Researcher: The target is the REM-1 domain of zebrafish serine/threonine-protein kinase N2: DTPKSETRMSTNSNRLAALKKQADIELKVKQGAEDMIQMYSNGSSKDRKLLAAAQQMLQDSKTKIEFIRMQILKASQTSEI

The starting binder is an antibody Fv: VH: QVQLQESGPGLVKPSETLSLTCTVSGFSVGVAVLHWVRQAPGKGLEWLGVINHKGITGYNTPFTSRLTISVDTSKNQFSLKLSSVTAADTAVYYCARMQRGPLDHWGQGTLVTVSS VL: EIVLTQSPDFQSVTPKEKVTITCRASQSVSSNLHWYQQKPDQSPKLLIKHASTLQSGIPSRFSGSGSGTDFTLTINSLEAEDAATYYCQQSYSIPLTFGQGTKLEIK

Co-folded model of the target and the binder:
Amino acid sequence: DTPKSETRMSTNSNRLAALKKQADIELKVKQGAEDMIQMYSNGSSKDRKLLAAAQQMLQDSKTKIEFIRMQILKASQTSEI
Amino acid sequence: QVQLQESGPGLVKPSETLSLTCTVSGFSVGVAVLHWVRQAPGKGLEWLGVINHKGITGYNTPFTSRLTISVDTSKNQFSLKLSSVTAADTAVYYCARMQRGPLDHWGQGTLVTVSS
Amino acid sequence: EIVLTQSPDFQSVTPKEKVTITCRASQSVSSNLHWYQQKPDQSPKLLIKHASTLQSGIPSRFSGSGSGTDFTLTINSLEAEDAATYYCQQSYSIPLTFGQGTKLEIK
């Protein structure tokens, strides 16, 4: 039988890889929200609703990124222990 | 590898709706900011509009009443519909991805001719 | 909307020479100005982003400068393959706009 620590480390390594991939995806979402905000911020007043929607997307993405970063930190600390 | 490919009918009758699809690979439309740009034969580039994965759009002013851009994340595609076309809408149509401002990847383009 | 005016419209140039193309915006676009190359029957290719940053894979003979309303694309030693039409484009505000283009030919 493989030791439990060897199985746990393999599973934790896969989890870290998945978390880092999720962070990369969400960083791209954040960048897209920033692009939309840039284009609408300097536009006409009729773009206000679209600007507000893009600003909400940016805030949501920042929150998701912080959550993922905390999960990466937690998984990294577990691996060291 | 990032790729974009336009597809749709090359000939459209006046007053009808021009309909194009951009199929992408190497990235997901679910994280992208995507544009349509056209170029009349022998002329310059004209920006049509933008869409993101949440369906937030921006259209060039002359097209706001005729243009619809939409996204289908399940097919990794986004689309353009331009209603009530005339000969002035004859052009090569490009889809493109925006990356922090510039359009860093473009499709090869597809010629759409508006003719009886 | 922001009008971008390129100069010249057309230039016939000798290989190895320095080529300068200008783009003037009708109002400030900060550094949100990008340059594209388009060869006959091809899609545009990004050369310079944000006024002065060279896109990955583009030869170092291409450079860009400027901010605000006045921008310059420079080809420091022209190669035959650089014969193309060049466009500036602003991403500062909707609607996005392009310059009218500058066609370069080789003598």
């Amino acid at each position: 039988d493989t030791p439990k620590s060897e199985t746990r480390m393999s599973t934790n390594s896969n989890r870290l890889a998945a978390l880092k991939k999720q962070a990369d995806i969400e960083l791209k979402v954040k960048q897209g929200a920033e692009d939309m905000i840039q284009m609408y911020s300097n536009g006409s007043s009729k773009d206000r609703k679209l600007l507000a929607a893009a600003q909400q997307m940016l805030q949501d993405s920042k929150t998701k990124i912080e959550f993922i970063r905390m999960q990466i930190l937690k998984a990294s600390q577990t691996s060291e222990i | 590898q990032v790729q974009l490919q336009e597809s749709g009918p090359g000939l459209v009758k006046p007053s009808e709706t021009l309909s194009l699809t951009c199929t992408v690979s190497g990235f997901s439309v679910g994280v992208a900011v995507l544009h349509w740009v056209r170029q009349a034969p022998g002329k310059g580039l004209e920006w049509l509009g933008v869409i993101n994965h949440k369906g937030i759009t921006g259209y060039n002013t002359p097209f706001t009443s005729r243009l619809t851009i939409s996204v289908d994340t399940s097919k990794n595609q986004f689309s353009l519909k331009l209603s009530s076309v005339t000969a002035a809408d004859t052009a090569v149509y490009y889809c493109a991805r925006m990356q922090r401002g510039p359009l860093d990847h473009w499709g090869q383009g597809t010629l759409v001719t508006v003719s009886s | 909307e922001i009008v971008l005016t390129q100069s010249p419209d057309f230039q016939s140039v000798t290989p190895k020479e320095k080529v300068t193309i200008t783009c003037r915006a009708s109002q400030s676009v900060s550094s949100n100005l990008h340059w594209y190359q388009q060869k006959p029957d091809q899609s545009p290719k990004l050369l310079i982003k944000h006024a002065s940053t060279l896109q990955s894979g583009i030869p170092s003979r291409f450079s860009g400068s400027g901010s605000g309303t006045d921008f310059t694309l420079t080809i420091n030693s022209l190669e035959a393959e650089d014969a193309a039409t060049y466009y500036c484009q602003q991403s500062y505000s909707i609607p996005l706009t392009f310059g009218q283009g500058t066609k370069l030919e080789i003598k």

Where do they meet?

Modeller: On a helical surface of the target. The heavy chain (HC) covers a hydrophobic patch that includes V29, M36, M39 and M57, and reaches the polar Q31, E34 and D35. The light chain (LC) meets the stretch from Q38 to N42. Binder residues carry HC or LC, target residues have no prefix, and numbering is sequential along each chain. All structures and binding effects here are computed estimates, untested by experiment.

Researcher: What does LC N32->Y do?

Modeller: It gives a better predicted binder and becomes the parent sequence. The asparagine only grazes Q38, whereas tyrosine lies against it and forms a hydrogen bond. The longer side chain probably supplies the reach to engage this glutamine.

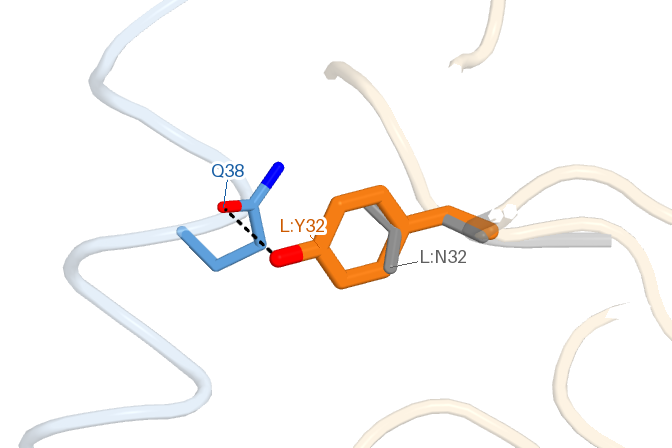
LC N32->Y beside Q38, with the old side chain gray, the new one orange and the target blue. Dashes in these pictures mark polar contacts in a single prediction; some don't hold up in repeat predictions, and the text doesn't count them.

Researcher: How about HC M98->I with LC I94->F?

Modeller: That mutant ranks far lower and is dropped. In the parent sequence, HC M98 touches D35 and M39, while LC I94 touches M39 and Y40 and makes a backbone hydrogen bond with M39. The mutant cannot be placed reliably on the target. Crowding around M39 is plausible, but neither substitution can be singled out.

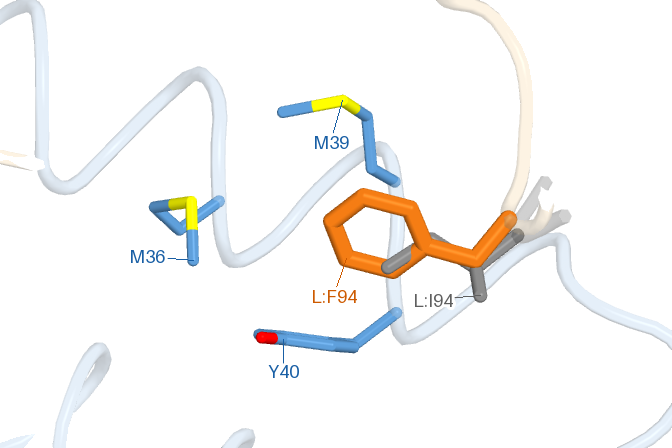
LC I94->F with target M36, M39 and Y40.

Researcher: And LC S91->Y?

Modeller: It is predicted to be harmless, with no gain, so the parent sequence stays. Serine hardly reaches Q38 or M39. Tyrosine rests against Q38, but LC Y32 loses its hydrogen bond there, so the changes may cancel.

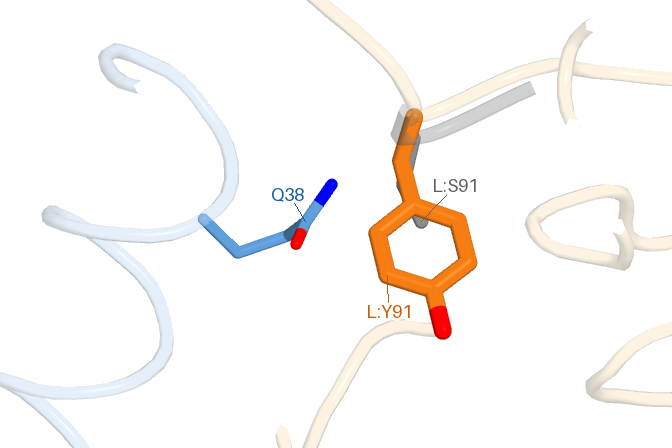
LC S91->Y with target Q38.

Researcher: What happens with HC G30->F?

Modeller: It ranks about level and is not kept. Like glycine, phenylalanine only skims V29, so the ring adds little. Elsewhere, HC R100 gains a salt bridge to E34, while hydrogen bonds to Q31 and D35 and a contact with M36 disappear.

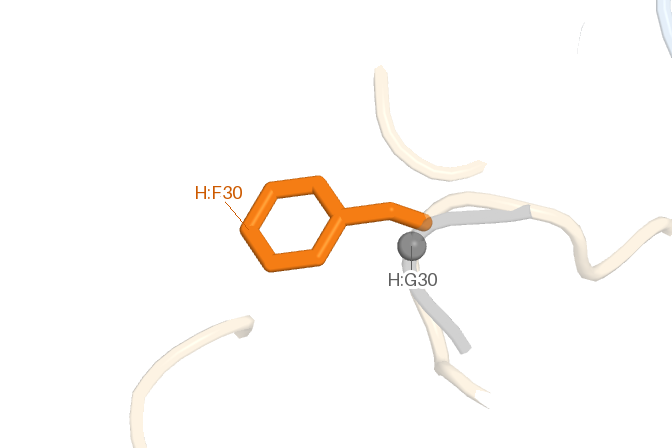
A close view of HC G30->F.

Researcher: What about HC G58->H together with HC R100->S?

Modeller: The pair comes out far behind in the prediction. Histidine contacts Y40 and L50 but gives up the glycine's backbone hydrogen bond to Y40. Serine keeps the backbone bond to D35 but loses the arginine's hydrogen bond and packing with Q31. HC K54 also ends up near the like-charged K64. Either substitution could be responsible, and both are discarded.

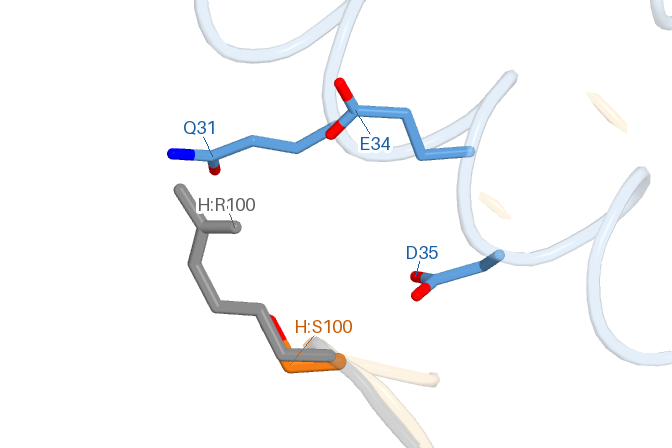
HC R100->S with target Q31, E34 and D35.

Researcher: How does HC G101->Y fare?

Modeller: It is a poorer predicted binder, so glycine stays. Tyrosine preserves the backbone hydrogen bond to D35 and adds contact with D35 and Q38. However, HC R100 loses its hydrogen bond to Q31, and HC F27 replaces HC V31 against K28. The added bulk may shift the neighboring loops.

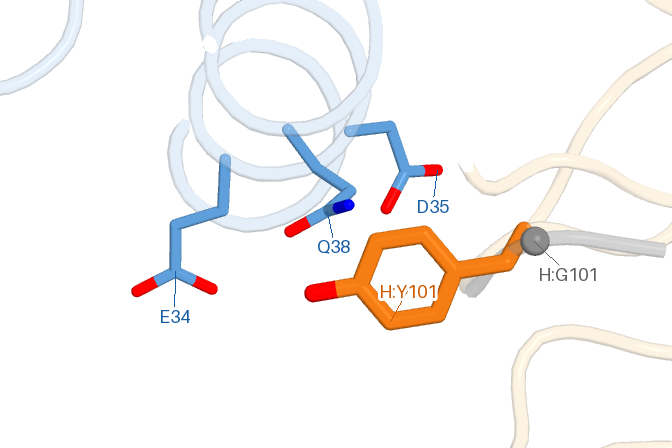
HC G101->Y with target E34, D35 and Q38.

Researcher: And HC Q99->V with HC G101->I?

Modeller: Together they are predicted to be very harmful, and neither is kept. Valine loses the glutamine's hydrogen bond to Q31 and only brushes D35. Isoleucine retains the backbone bond to D35 and leans on that residue, but contacts with V29, M39 and Y40 are lost elsewhere. Branched side chains may suit this loop poorly, though their separate effects are unknown.

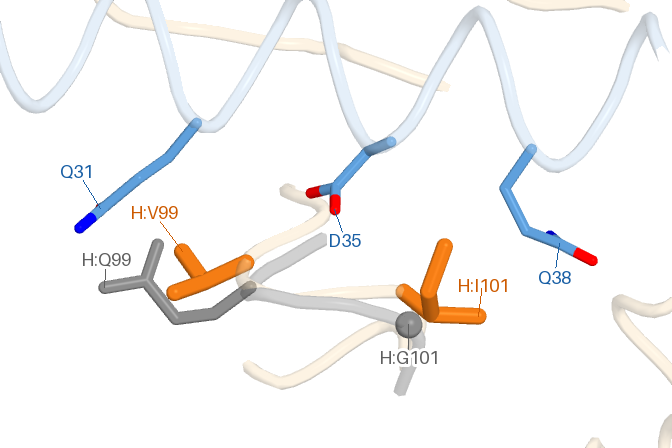
HC Q99->V and HC G101->I with target Q31, D35 and Q38.

Researcher: What do HC V31->K and LC Y32->Q do?

Modeller: They give a far poorer predicted binder, which is set aside. It has no dependable bound arrangement, so the new contacts are unknown. HC V31 lies against K28 and V29, where lysine might be repelled, and LC Y32 holds Q38. Either change could matter.

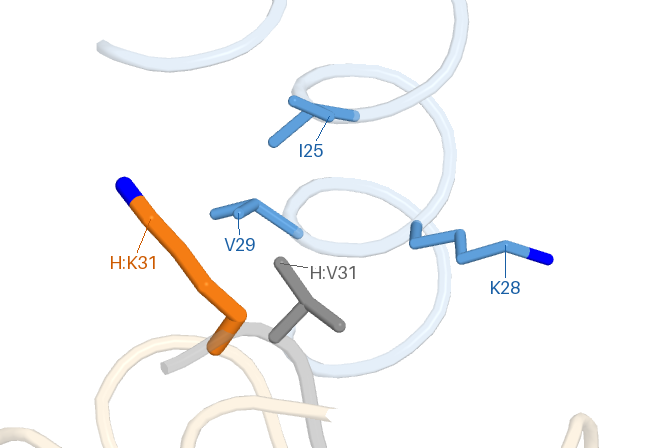
HC V31->K with target I25, K28 and V29.

Researcher: How about HC T57->W?

Modeller: It ranks lower, and threonine remains. Both residues bond to Y40 through their backbone, so the large ring adds no contact of its own. Meanwhile HC N52 loses M36 and M57, and HC I56 loses M57, suggesting that the loop is displaced from the methionines.

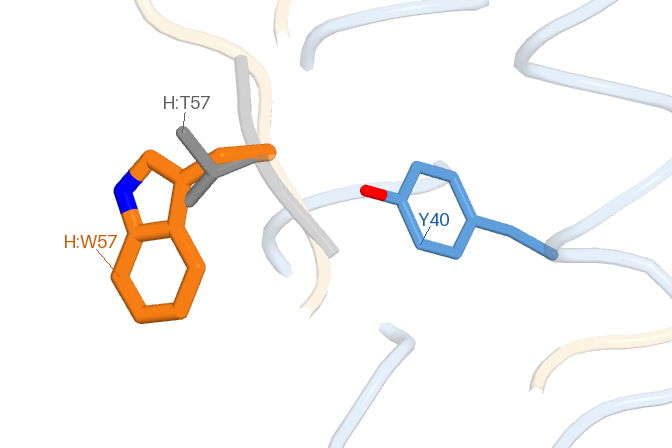
HC T57->W with target Y40.

Researcher: What about LC Y92->N with LC I94->A?

Modeller: This mutant comes out ahead in the prediction and becomes the parent sequence. Asparagine gives up the tyrosine's interactions with N42, keeps the backbone hydrogen bond to Q38 and adds a side-chain bond to it. Alanine retains the backbone bond to M39 and still touches M39 and Y40. Elsewhere, HC I56 loses M36 and M57, and HC T57 loses its bond to Y40. Closer engagement of Q38 may outweigh those losses, but the credit belongs to the pair.

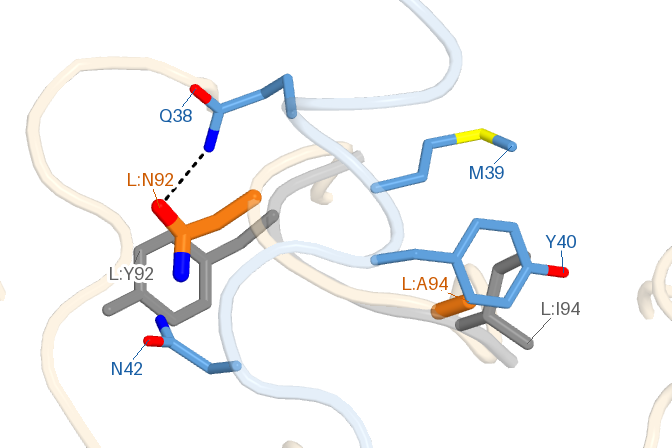
LC Y92->N and LC I94->A with target Q38, M39, Y40 and N42.

Researcher: What does LC A94->E do?

Modeller: The prediction hardly moves, so alanine stays. Glutamate keeps the interactions with M39 and Y40 and adds hydrogen bonds to S44 and S45. Losses elsewhere may offset these, including the LC Y32 bond to Q38 and the HC V50 contact with M39.

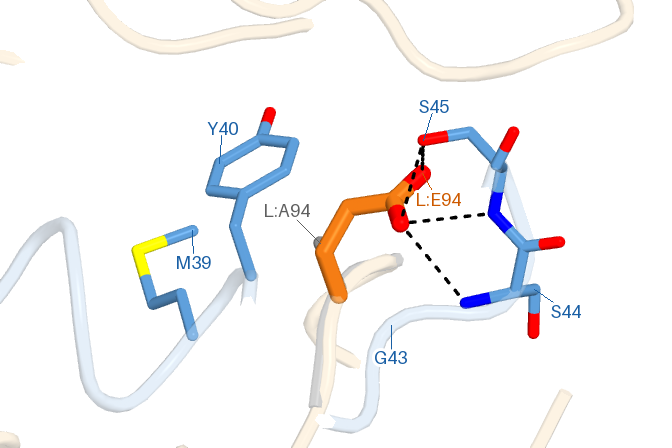
LC A94->E with target M39, Y40, S44 and S45.

Researcher: And LC Y32->R with LC S91->N?

Modeller: They rank about level with the parent sequence and are not adopted. Arginine both touches and hydrogen-bonds Q38, as tyrosine does, while asparagine stays as peripheral as serine. In this pairing, another long hydrogen-bonding side chain appears able to do the tyrosine's job.

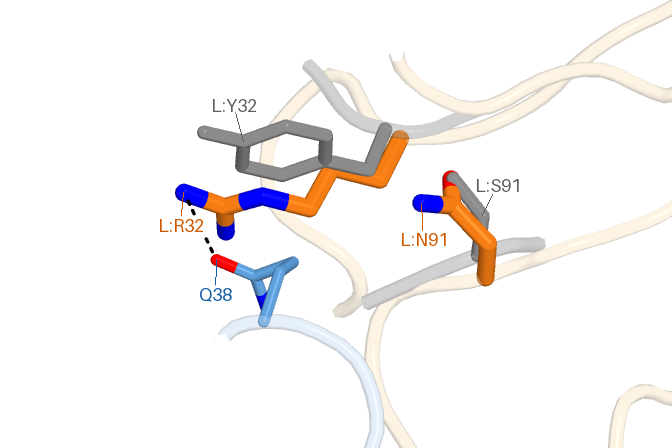
LC Y32->R and LC S91->N with target Q38.

Researcher: How do HC H53->I and LC S91->Y fare?

Modeller: The combination is predicted to be harmful and is dropped. Isoleucine sits more closely against V29 and M57 than histidine, and tyrosine reaches Q38, but HC V31 loses K28 and HC V33 loses M36. LC S91->Y alone is neutral in an earlier parent sequence, which points tentatively to HC H53->I or to the pairing.

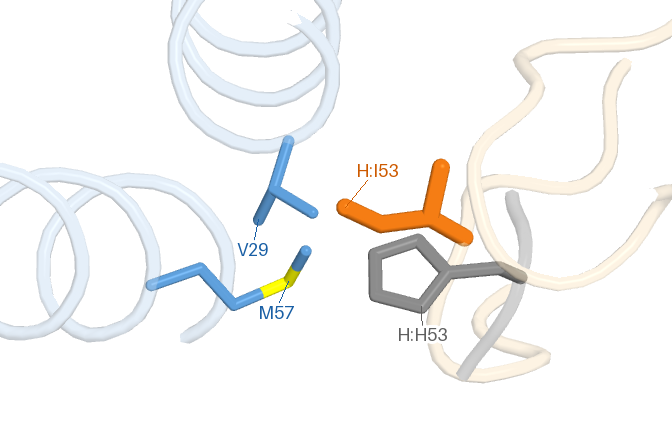
HC H53->I with target V29 and M57.

Researcher: What about LC S91->T?

Modeller: It is predicted to be harmless but no help, so serine stays. Both small hydroxyl side chains sit at the fringe of Q38 and M39, and the other contacts are unchanged.

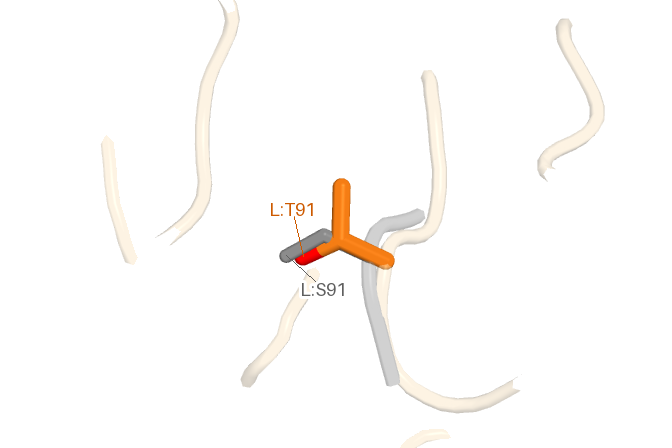
A close view of LC S91->T.

Researcher: And HC K54->Y?

Modeller: That comes out behind in the prediction, leaving lysine in place. Either residue touches M57. Although HC I56 regains M36 and M57, HC V31 loses V29, HC V33 loses M36 and HC G101 loses its bond to D35. Accommodating the ring may disturb the other heavy-chain loops.

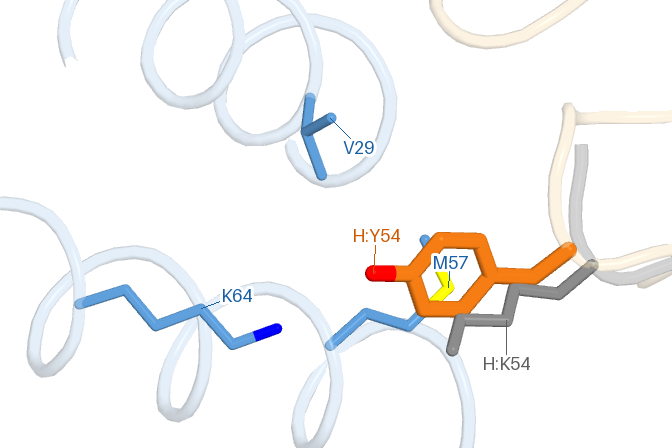
HC K54->Y with target V29, M57 and K64.

Researcher: What happens with HC V31->E and HC Q99->R?

Modeller: The mutant ranks about the same and is not carried forward. Glutamate forms a salt bridge with K28 but lacks the valine's contact with V29. Arginine, replacing a glutamine that now only skirts Q31 and D35, brings its own positive charge against K28. Attraction and repulsion may balance.

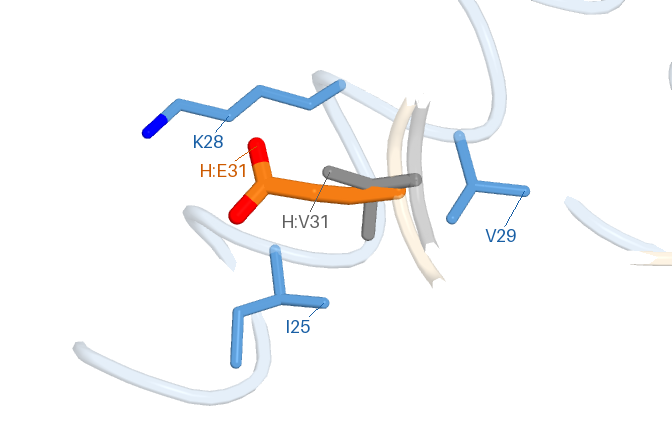
HC V31->E with target I25, K28 and V29.

Researcher: How about HC T57->I with HC G58->F?

Modeller: It is a much poorer predicted binder, and the parent sequence stands. Both original residues make only glancing contact here. Isoleucine gains a backbone bond to Y40 and phenylalanine meets Y40 and S45, but HC V31, HC V33 and HC I56 lose K28, M36 and L50, respectively. Both mutants replacing HC G58 fare badly, hinting that space is tight there, though each carries another substitution.

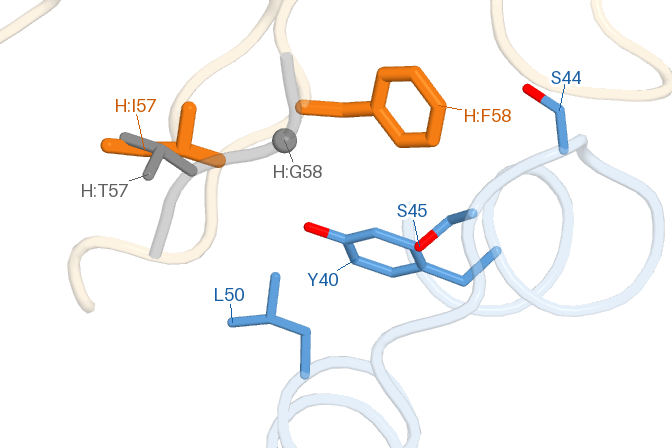
HC T57->I and HC G58->F with target Y40, S44, S45 and L50.

Researcher: What does HC N52->F do?

Modeller: It is predicted to be helpful and joins the parent sequence. Asparagine rests only against M57, whereas phenylalanine spans V29, G32, A33, M36 and M57. The small G32 and A33 probably leave a hollow that suits a flat, nonpolar ring. HC H53 and HC I56 also gain contact with M57, although HC V33 loses M36.

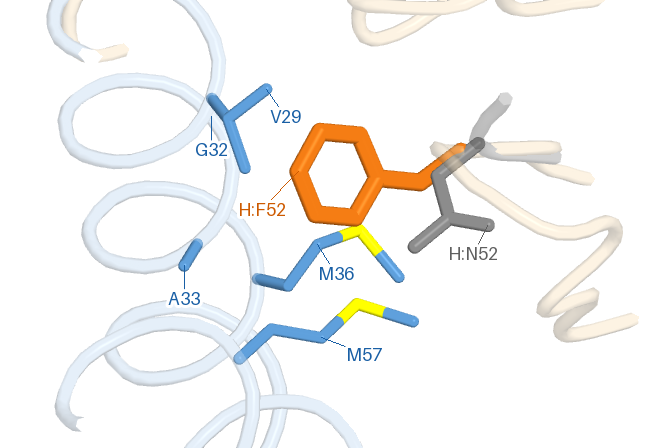
HC N52->F with target V29, G32, A33, M36 and M57.

Researcher: And HC R100->T?

Modeller: It ranks lower, so arginine is retained. Threonine keeps the backbone hydrogen bond to D35 but loses the contact with Q31, and other heavy-chain contacts with V29, M39 and M57 disappear. The arginine's length probably helps seat the loop.

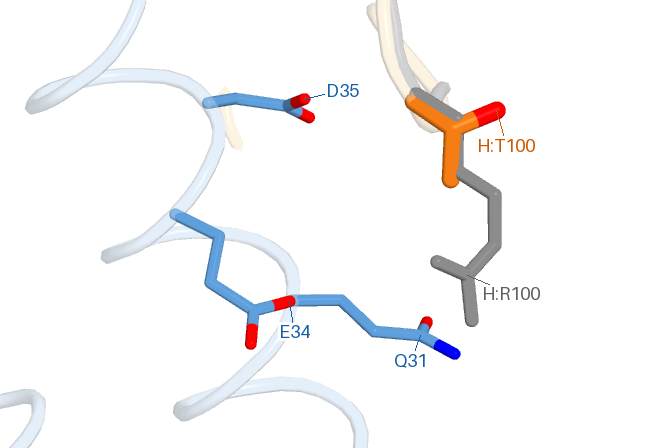
HC R100->T with target Q31, E34 and D35.

Researcher: Which design ranks highest overall?

Modeller: The one combining LC N32->Y, LC Y92->N, LC I94->A and HC N52->F. It is a far better predicted binder than the start, with a confidently modeled interface.

Its sequence is: VH: QVQLQESGPGLVKPSETLSLTCTVSGFSVGVAVLHWVRQAPGKGLEWLGVIFHKGITGYNTPFTSRLTISVDTSKNQFSLKLSSVTAADTAVYYCARMQRGPLDHWGQGTLVTVSS VL: EIVLTQSPDFQSVTPKEKVTITCRASQSVSSYLHWYQQKPDQSPKLLIKHASTLQSGIPSRFSGSGSGTDFTLTINSLEAEDAATYYCQQSNSAPLTFGQGTKLEIK

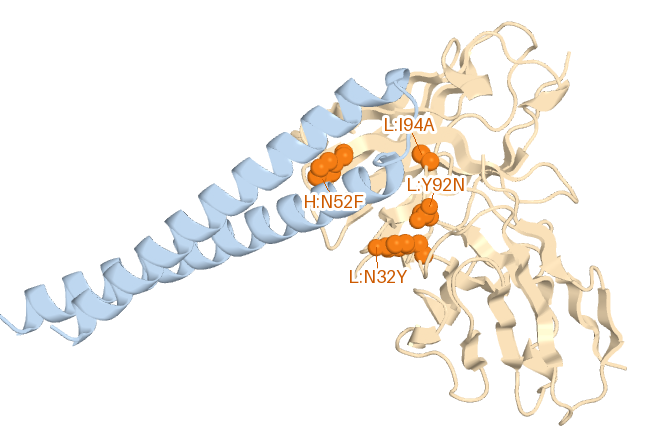
The whole final complex, with the target pale blue, the binder pale orange and side chains that differ from the start as orange spheres.

Researcher: What does this target want from a binder?

Modeller: The predictions favor an aromatic ring at HC 52, over G32 and A33 and among V29, M36 and M57. HC V31, HC V33, HC H53, HC K54 and HC I56 extend that coverage. M39 is enclosed by mostly nonpolar partners: HC H35, HC W47, HC V50, HC M98, LC A94 and LC L96.

At Q38, they favor a long hydrogen-bonding side chain at LC 32, such as tyrosine, and asparagine at LC 92 when paired with alanine at LC 94. Alanine suffices there to keep the backbone bond to M39, and glutamate is tolerated. Near Q31 and D35, they favor the long arginine at HC 100 and glycine at HC 101, both bonding to D35 through their backbones.

They disfavor bulk at HC 101, large rings at HC 54 and HC 57, and short side chains at HC 100. Paired substitutions also suggest caution about enlarging HC G58, placing positive charge near K28 or reshaping the pocket around M39 with branched and aromatic residues. LC 91 and HC 30 tolerate the single substitutions tried, without predicted gain. Added contacts often come with losses elsewhere, so each substitution is best judged across the whole modeled interface.